User: How does a nanobody grip a helical surface where greasy side chains lie among acidic, basic and neutral polar ones? It has to cover the nonpolar patches without burying charges unpartnered. The target is the flagellar protein FliT from Pseudoalteromonas.

Target: MVDIDGLFVKLDDATKAIEQEEYGKAQEGIVAISELLHAIEQHQWVEHQEKMVRFEQAFRTLLTQVAQAKEQTKDQLGTFRRNTGKLKAYRANL

Starting nanobody: DVQLQASGGGSVQAGGSLRLSCVASQNIAFFLSMGWYRQVPGSQRERVALIKLFSTSYAGSVEGRFTISRDNAKNSIYLQMNNLKPEDSAVYYCRALFNGVYWGQGTQVTVSS

Here is the predicted structure of the unmutated complex.
Amino acid sequence: MVDIDGLFVKLDDATKAIEQEEYGKAQEGIVAISELLHAIEQHQWVEHQEKMVRFEQAFRTLLTQVAQAKEQTKDQLGTFRRNTGKLKAYRANL
Amino acid sequence: DVQLQASGGGSVQAGGSLRLSCVASQNIAFFLSMGWYRQVPGSQRERVALIKLFSTSYAGSVEGRFTISRDNAKNSIYLQMNNLKPEDSAVYYCRALFNGVYWGQGTQVTVSS
């Protein structure tokens, strides 16, 4: 039986990792969450239905954020040799 | 595109209270997090309080005195600041994490001895 409260904690921990730009930790959290989601039983889903709907939507957003950061990480060698265009975008958002 | 409007700053005596508000231009129900940061000139912005989907957290220096809250119907978060101290004086910024990071304009808080 899956620890549903632990699932919610893992989502918020992965969010914290993104806040700290620790995208490797966020990815580890995504893997752990995916394993727990696979094991959730139908009665657990029904019992926590409203929270699970919000969780699923937020998890999709989290996946998108980490996937975008991983693309930026793949470009890190190229960025090392080029100017930092993303730094300009980041500063414009401050 | 998310716009954030912070308000509620002002001047108070030490021991006083203020309530900051931040209104978002979009539905905040699905934001990964929102929070309050503060900055004193010459220093980096520091996190004060964070509200995530299922939890909240606080900087140690404000825990027990500040309370972050969320009203999804008004697309707003709030920071209730009680027992204010001179070291709480700063520009306070609202921040949201959704499909990117968004910042509001600062609101000045000044606490007199």
């Amino acid at each position: 039986m899956v620890d549903i409260d632990g699932l919610f904690v893992k989502l918020d921990d992965a969010t914290k990792a993104i806040e700290q730009e620790e995208y490797g930790k966020a990815q580890e959290g995504i893997v752990a969450i995916s394993e727990l989601l696979h094991a959730i039983e139908q009665h657990q889903w029904v019992e926590h239905q409203e929270k699970m709907v919000r969780f699923e939507q937020a998890f999709r957003t989290l996946l998108t954020q980490v996937a975008q950061a991983k693309e930026q990480t793949k470009d890190q060698l190229g960025t090392f040799r080029r100017n930092t265009g993303k730094l300009k975008a980041y500063r414009a958002n401050l | 595109d998310v716009q954030l409007q912070a308000s509620g700053g002002g001047s108070v005596q030490a021991g006083g209270s203020l309530r900051l508000s931040c209104v978002a231009s979009q539905n905040i129900a699905f934001f990964l997090s929102m929070g309050w940061y503060r900055q004193v000139p010459g220093s980096q912005r520091e996190r004060v309080a964070l509200i995530k989907l299922f939890s909240t957290s606080y900087a140690g220096s404000v825990e027990g005195r500040f309370t972050i809250s969320r009203d999804n119907a008004k697309n707003s978060i709030y920071l209730q600041m009680n027992n204010l101290k001179p070291e709480d004086s700063a520009v306070y910024y609202c921040r949201a994490l959704f499909n990117g990071v968004y910042w509001g304009q600062g609101t000045q808080v000044t606490v007199s001895s």

Expert: Every structure and outcome here comes from a prediction model, with no binding measurements behind it. Residues are numbered sequentially along each chain, not by an antibody scheme. Replacements are always in the binder, and each mutant is compared with the parent, the best design so far.

User: Quick check on L32K+S33V: gain, loss or wash?

Expert: In CDR1, L32 rests against target A58, T61 and L62, while S33 hydrogen-bonds to target E19. The prediction is a large loss, with no reliable binding pose. Lysine probably brings charge into a nonpolar patch, and valine lacks serine's hydroxyl; either could be responsible.

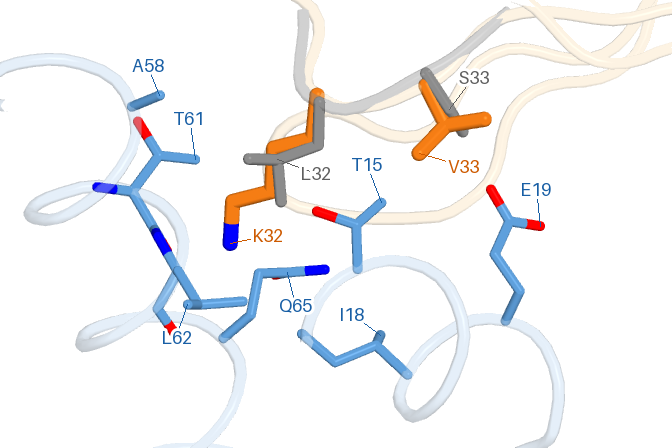
L32K+S33V laid onto the parent's pose, with old side chains gray, new ones orange, and target residues including E19, A58 and L62 blue. Dashes in these pictures mark polar contacts in a single prediction; some don't hold up in repeat predictions, and the text doesn't count them.

User: How does F30L+F98M affect the bound state?

Expert: F30 in CDR1 lies against target Q57, and F98 in CDR3 against target T61. The bound state is predicted to be destabilised, and its geometry becomes uncertain. Flat rings may cover this surface better than aliphatic chains, though the two effects cannot be separated.

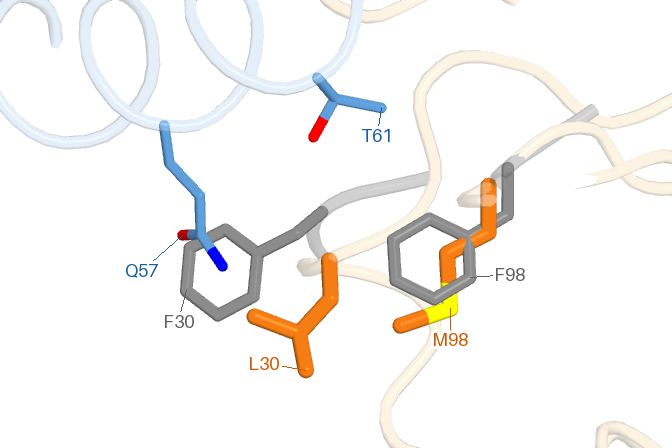
F30L+F98M beside target Q57 and T61.

User: Does N99L make a better or a worse binder?

Expert: N99 in CDR3 only grazes target Q65 and Q68. A much worse binder is predicted, with no convincing placement. Such light contacts don't explain this; perhaps asparagine supports the loop's shape.

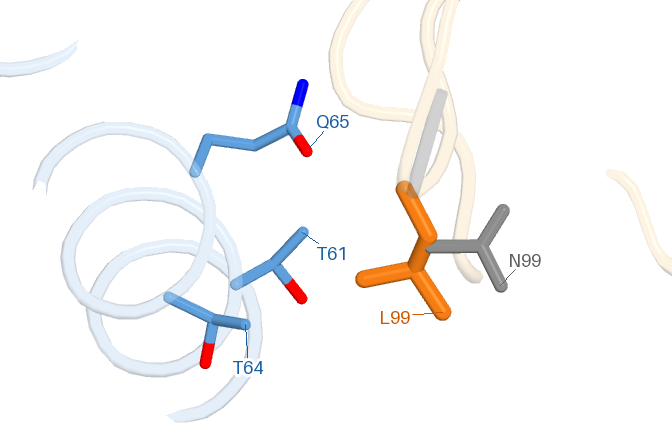
N99L on the parent's pose, near target T61, T64 and Q65.

User: Does F54Q+L97R undermine what the parent does well?

Expert: F54 in CDR2 contacts target F8, L11, D12, K51 and F55, its backbone hydrogen-bonding to D12. L97 in CDR3 touches target I18 and E19. Yes, the pair undermines predicted binding, and no clear pose emerges. Both replacements make a greasy side chain polar, plausibly sacrificing nonpolar packing.

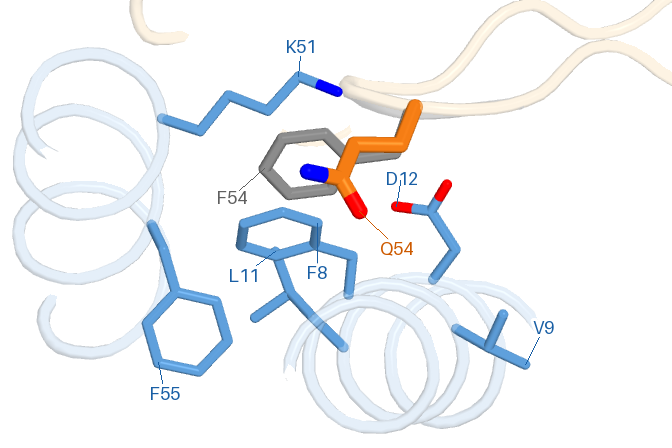
F54Q overlaid on the parent's pose, among target F8, L11 and F55.

User: Were the binder to carry L32Y+S55A, how would it fare?

Expert: L32 covers target A58, T61 and L62, and S55 in CDR2 hydrogen-bonds to target D12 through both backbone and side chain. It is expected to fare far worse than the parent, without a dependable pose. Tyrosine may be too bulky, while alanine removes a hydroxyl suited to aspartate.

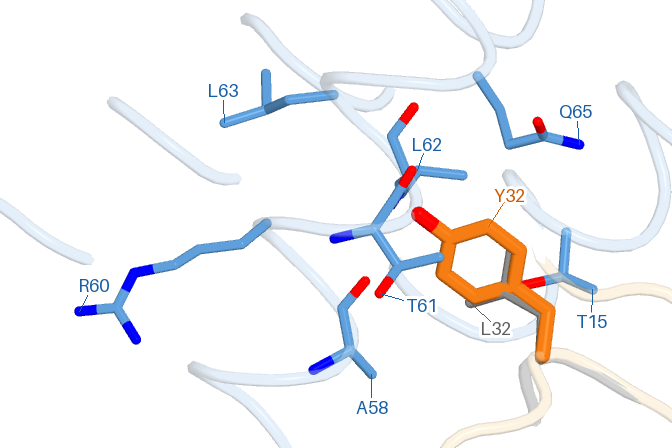
L32Y on the parent's pose, against target A58, T61 and L62.

User: How does L32T compare with the parent in affinity?

Expert: This changes only the leucine facing target A58, T61 and L62. Predicted affinity falls far short, and the binder's position is unresolved. Threonine is shorter and more polar, so it probably cannot fill the space leucine occupies.

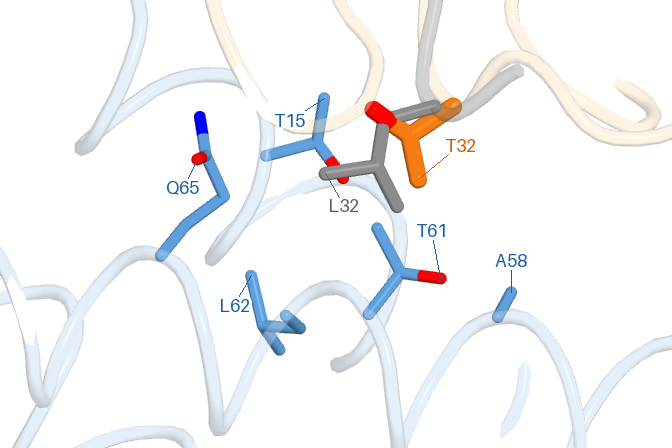
L32T superimposed on the parent's pose, facing target A58, T61 and L62.

User: S55Q+F98L: gain, loss or wash?

Expert: Binder S55 hydrogen-bonds to target D12, and binder F98 leans on target T61. A large computed loss, leaving no trustworthy contacts to inspect. Glutamine may overshoot the aspartate, or the missing ring may matter.

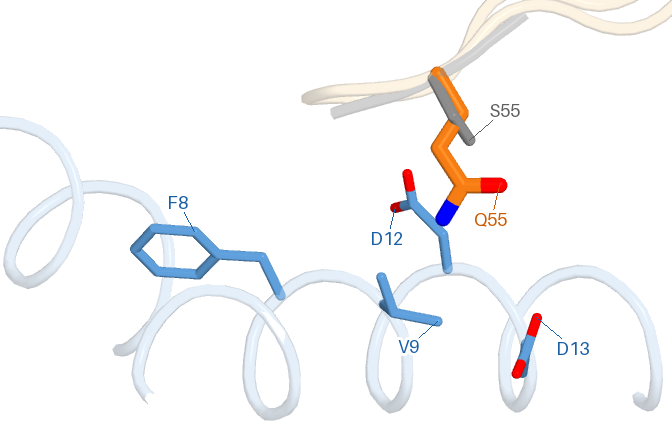
S55Q on the parent's pose, near target V9, D12 and D13.

User: What is the impact of F30L+S33N on the bound state?

Expert: Binder F30 meets target Q57, and binder S33 bonds to target E19. The modelled bound state is strongly destabilised and poorly defined. Asparagine may not reproduce serine's hydrogen-bond geometry. Both mutants containing F30L lose, but neither isolates it.

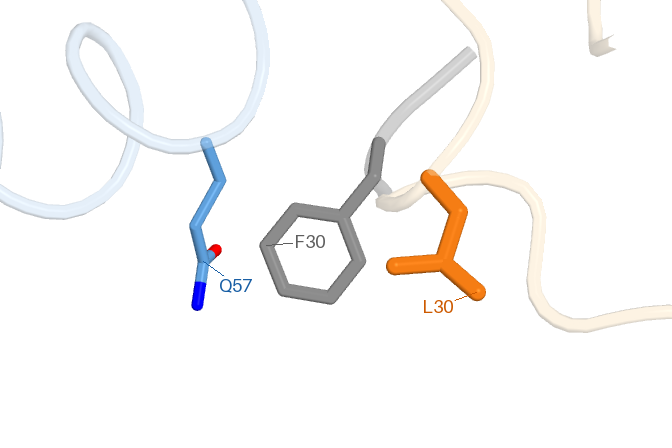
F30L overlaid on the parent's pose, beside target Q57.

User: Is the binder better or worse with A29L?

Expert: A29 in CDR1 has no consistent contact with the target. Much worse, by prediction, and the mutant cannot be placed reliably. The contacts offer no explanation.

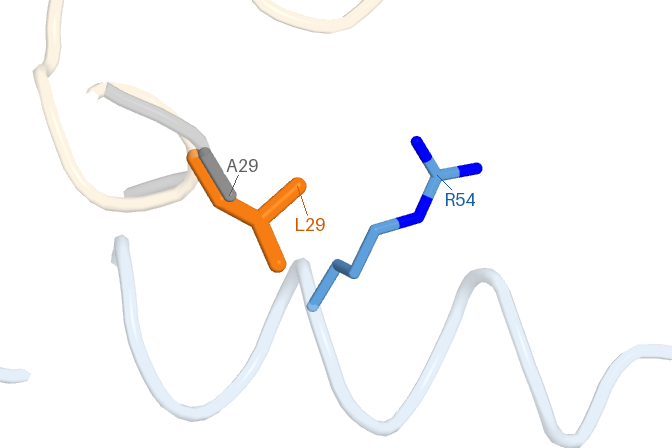
A29L on the parent's pose, near target R54.

User: Does K52H undermine the parent's strengths?

Expert: K52 in CDR2 lies along target D12 and T15. Yes, predicted binding weakens, and the pose becomes uncertain. Histidine is shorter and mostly neutral, so it may give up reach and attraction to nearby acids without adding enough packing.

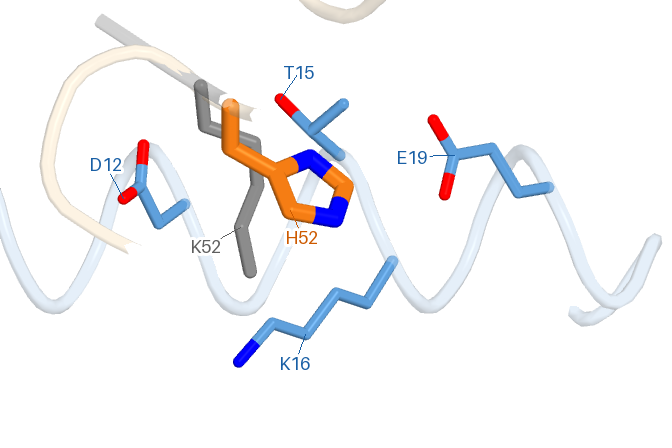
K52H beside target D12, T15, K16 and E19.

User: How would a binder carrying A29L+K52Y fare?

Expert: Binder A29 lacks a steady partner, while K52 touches target D12 and T15. It is expected to fare far better, and becomes the parent.

Y52 spans target D12, T15, K16 and E19, hydrogen-bonding to E19. Binder L29 and F30 now meet target R54, and binder L53 reaches target F8. Binder F54 trades packing against target L11 and D12 for D5, and binder L50 leaves target E19. Tyrosine's broad ring and terminal hydroxyl seem to suit this stretch of helix. Since A29L alone loses, K52Y probably drives the gain, though the two may cooperate.

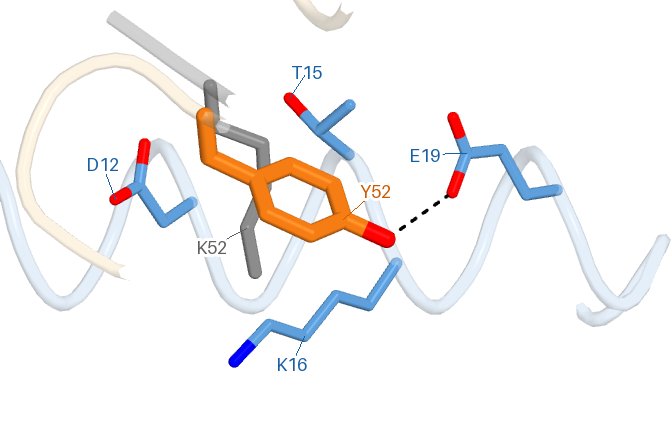
K52Y alongside target D12, T15, K16 and E19.

User: On this parent, how does L32T compare in affinity?

Expert: L32 still sits against target A58, T61 and L62. Computed affinity again falls far short, with no credible pose. The improvement elsewhere apparently cannot compensate for losing this leucine.

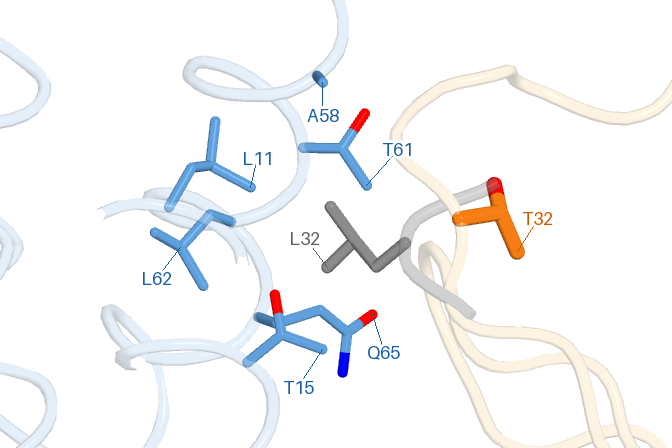
L32T laid onto the parent's pose, near target A58, T61 and L62.

User: Gain, loss or wash for Y52L+F54Y?

Expert: Binder Y52 covers target D12, T15, K16 and E19, while binder F54 contacts target D5, F8 and V9. A predicted loss.

L52 keeps the other contacts but neither touches nor bonds to target E19, which binder L50 meets again. Y54 retains the backbone bond to target D12 but leaves V9. Binder L29 and F30 lose target R54, and binder L53 loses target L11. The missing hydrogen bond is a plausible cause, although the added hydroxyl on Y54 could contribute.

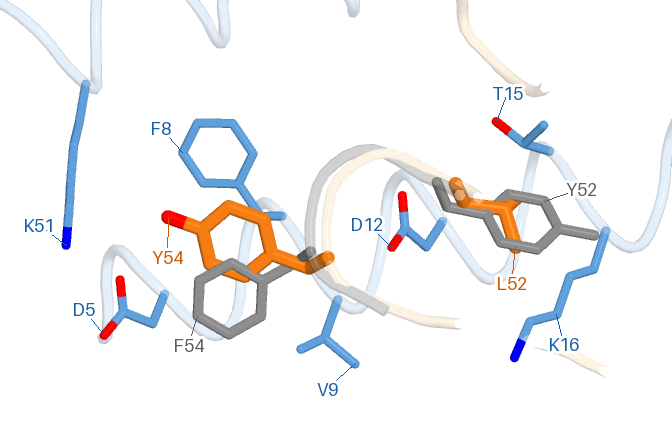
Y52L+F54Y with target D5, F8, D12, T15 and K16.

User: How would you characterise the effect of F54I on the bound state?

Expert: F54 rests on target D5, F8 and V9, with its backbone bonded to target D12. The bound state is predicted to be greatly stabilised, and this mutant becomes the parent.

I54 keeps target F8, V9 and the backbone bond, while the backbone of binder L29 gains a hydrogen bond to target R54. A compact, branched hydrophobe may fit this patch better than a ring, letting the neighbouring loop settle.

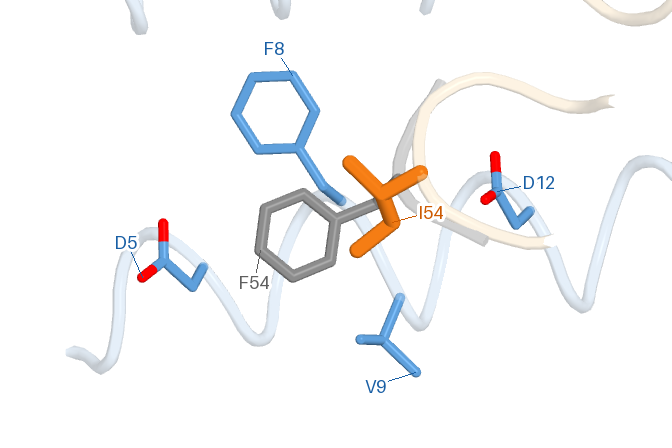
F54I beside target D5, F8, V9 and D12.

User: Does Y52N+N99I give a better or a worse binder?

Expert: Y52 runs along the target helix from D12 to E19, bonding to the latter, and the backbone of binder N99 now bonds to target Q65. A far worse binder is expected, with no settled pose. Asparagine probably lacks tyrosine's reach, and isoleucine may disturb CDR3, consistent with the N99L result.

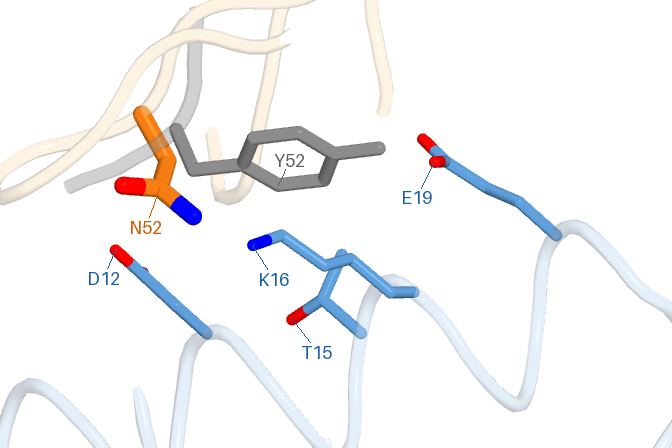
Y52N on the parent's pose, facing target D12, T15, K16 and E19.

User: Does L53Q+S55T undermine what the parent already does?

Expert: In CDR2, L53 touches target F8, L11 and A58, and both its backbone and S55 hydrogen-bond to target D12. No, the pair builds on it, improving predicted binding, and is carried forward.

Q53 gives up target L11 but keeps the rest, adding backbone and side-chain hydrogen bonds to target R54. T55 preserves serine's bonds, presses against target D12 and adds a bond to target K16. Binder L29 loses its backbone bond to target R54. Both replacements plausibly help by giving charged residues polar partners, but their shares are unknown.

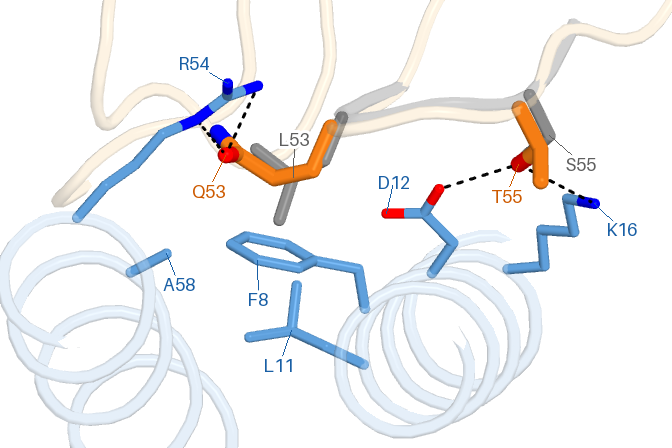
L53Q+S55T among target F8, D12, K16, R54 and A58.

User: Were it to carry Q53Y+T55W, how would the binder fare?

Expert: Q53 contacts target F8 and A58 and bonds to target D12 and R54; T55 bonds to target D12 and K16. Far worse than the parent, the prediction suggests, and no reliable arrangement appears. Two large rings probably crowd the site and disrupt those hydrogen bonds.

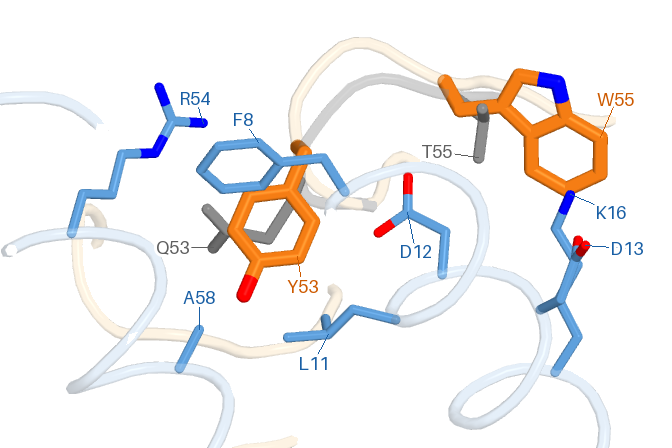
Q53Y+T55W overlaid on the parent's pose, near target F8, D12, K16 and R54.

User: How does F30G+L32Y compare with the parent in affinity?

Expert: Binder F30 lies against target R54 and Q57, and binder L32 against target A58, T61 and L62. Modelled affinity falls far short, and the pose is uncertain. Glycine removes the ring and may loosen CDR1, while tyrosine may again be too large for leucine's place.

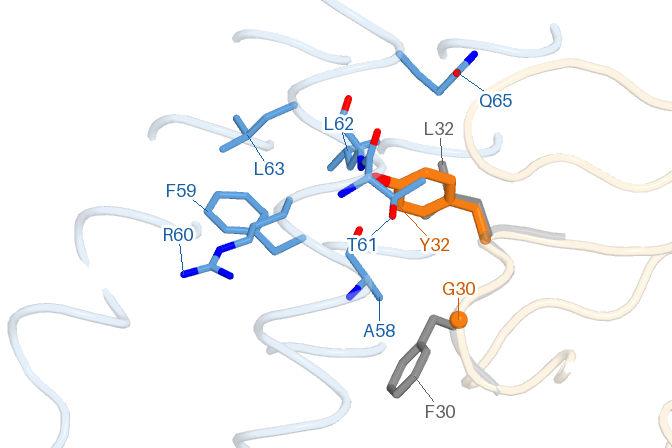
F30G+L32Y on the parent's pose, beside target A58, T61 and L62.

User: Which design is best overall?

Expert: The one carrying A29L+K52Y+L53Q+F54I+S55T. It is predicted to bind far better than the starting nanobody, with a confidently modelled interface.

Final sequence: DVQLQASGGGSVQAGGSLRLSCVASQNILFFLSMGWYRQVPGSQRERVALIYQITTSYAGSVEGRFTISRDNAKNSIYLQMNNLKPEDSAVYYCRALFNGVYWGQGTQVTVSS

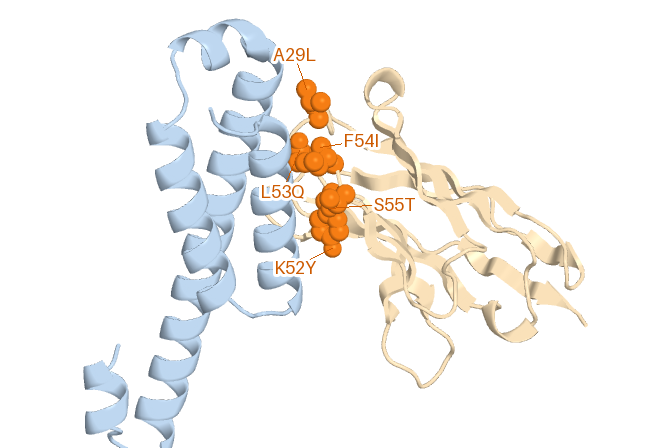
The whole final complex, with the target pale blue, the binder pale orange and side chains that differ from the start as orange spheres.

User: What does this target want from a binder?

Expert: The predictions favour a CDR2 that combines close packing with neutral hydrogen-bonding groups. That means tyrosine at binder position 52 to reach target E19, and a compact hydrophobe such as isoleucine at 54 against target F8 and V9. Glutamine at 53 and threonine at 55, favoured as a pair, partner target R54, D12 and K16, while the loop's backbone also holds target D12.

In CDR1, they favour leucine at 32 against target A58, T61 and L62. Leucine at 29 meets target R54 but succeeds only alongside binder Y52. Binder F30, S33, L97 and F98 seem worth keeping, though they change only in pairs. Binder R95 forms a salt bridge with target E19 in both the starting and final models, and its importance is untested.

The predictions argue against threonine at binder position 32, histidine at 52 and a greasy replacement for N99, however light its contacts look. Less directly, they discourage charge or extra bulk at 32, other short side chains at 52, and large rings at 53 and 55.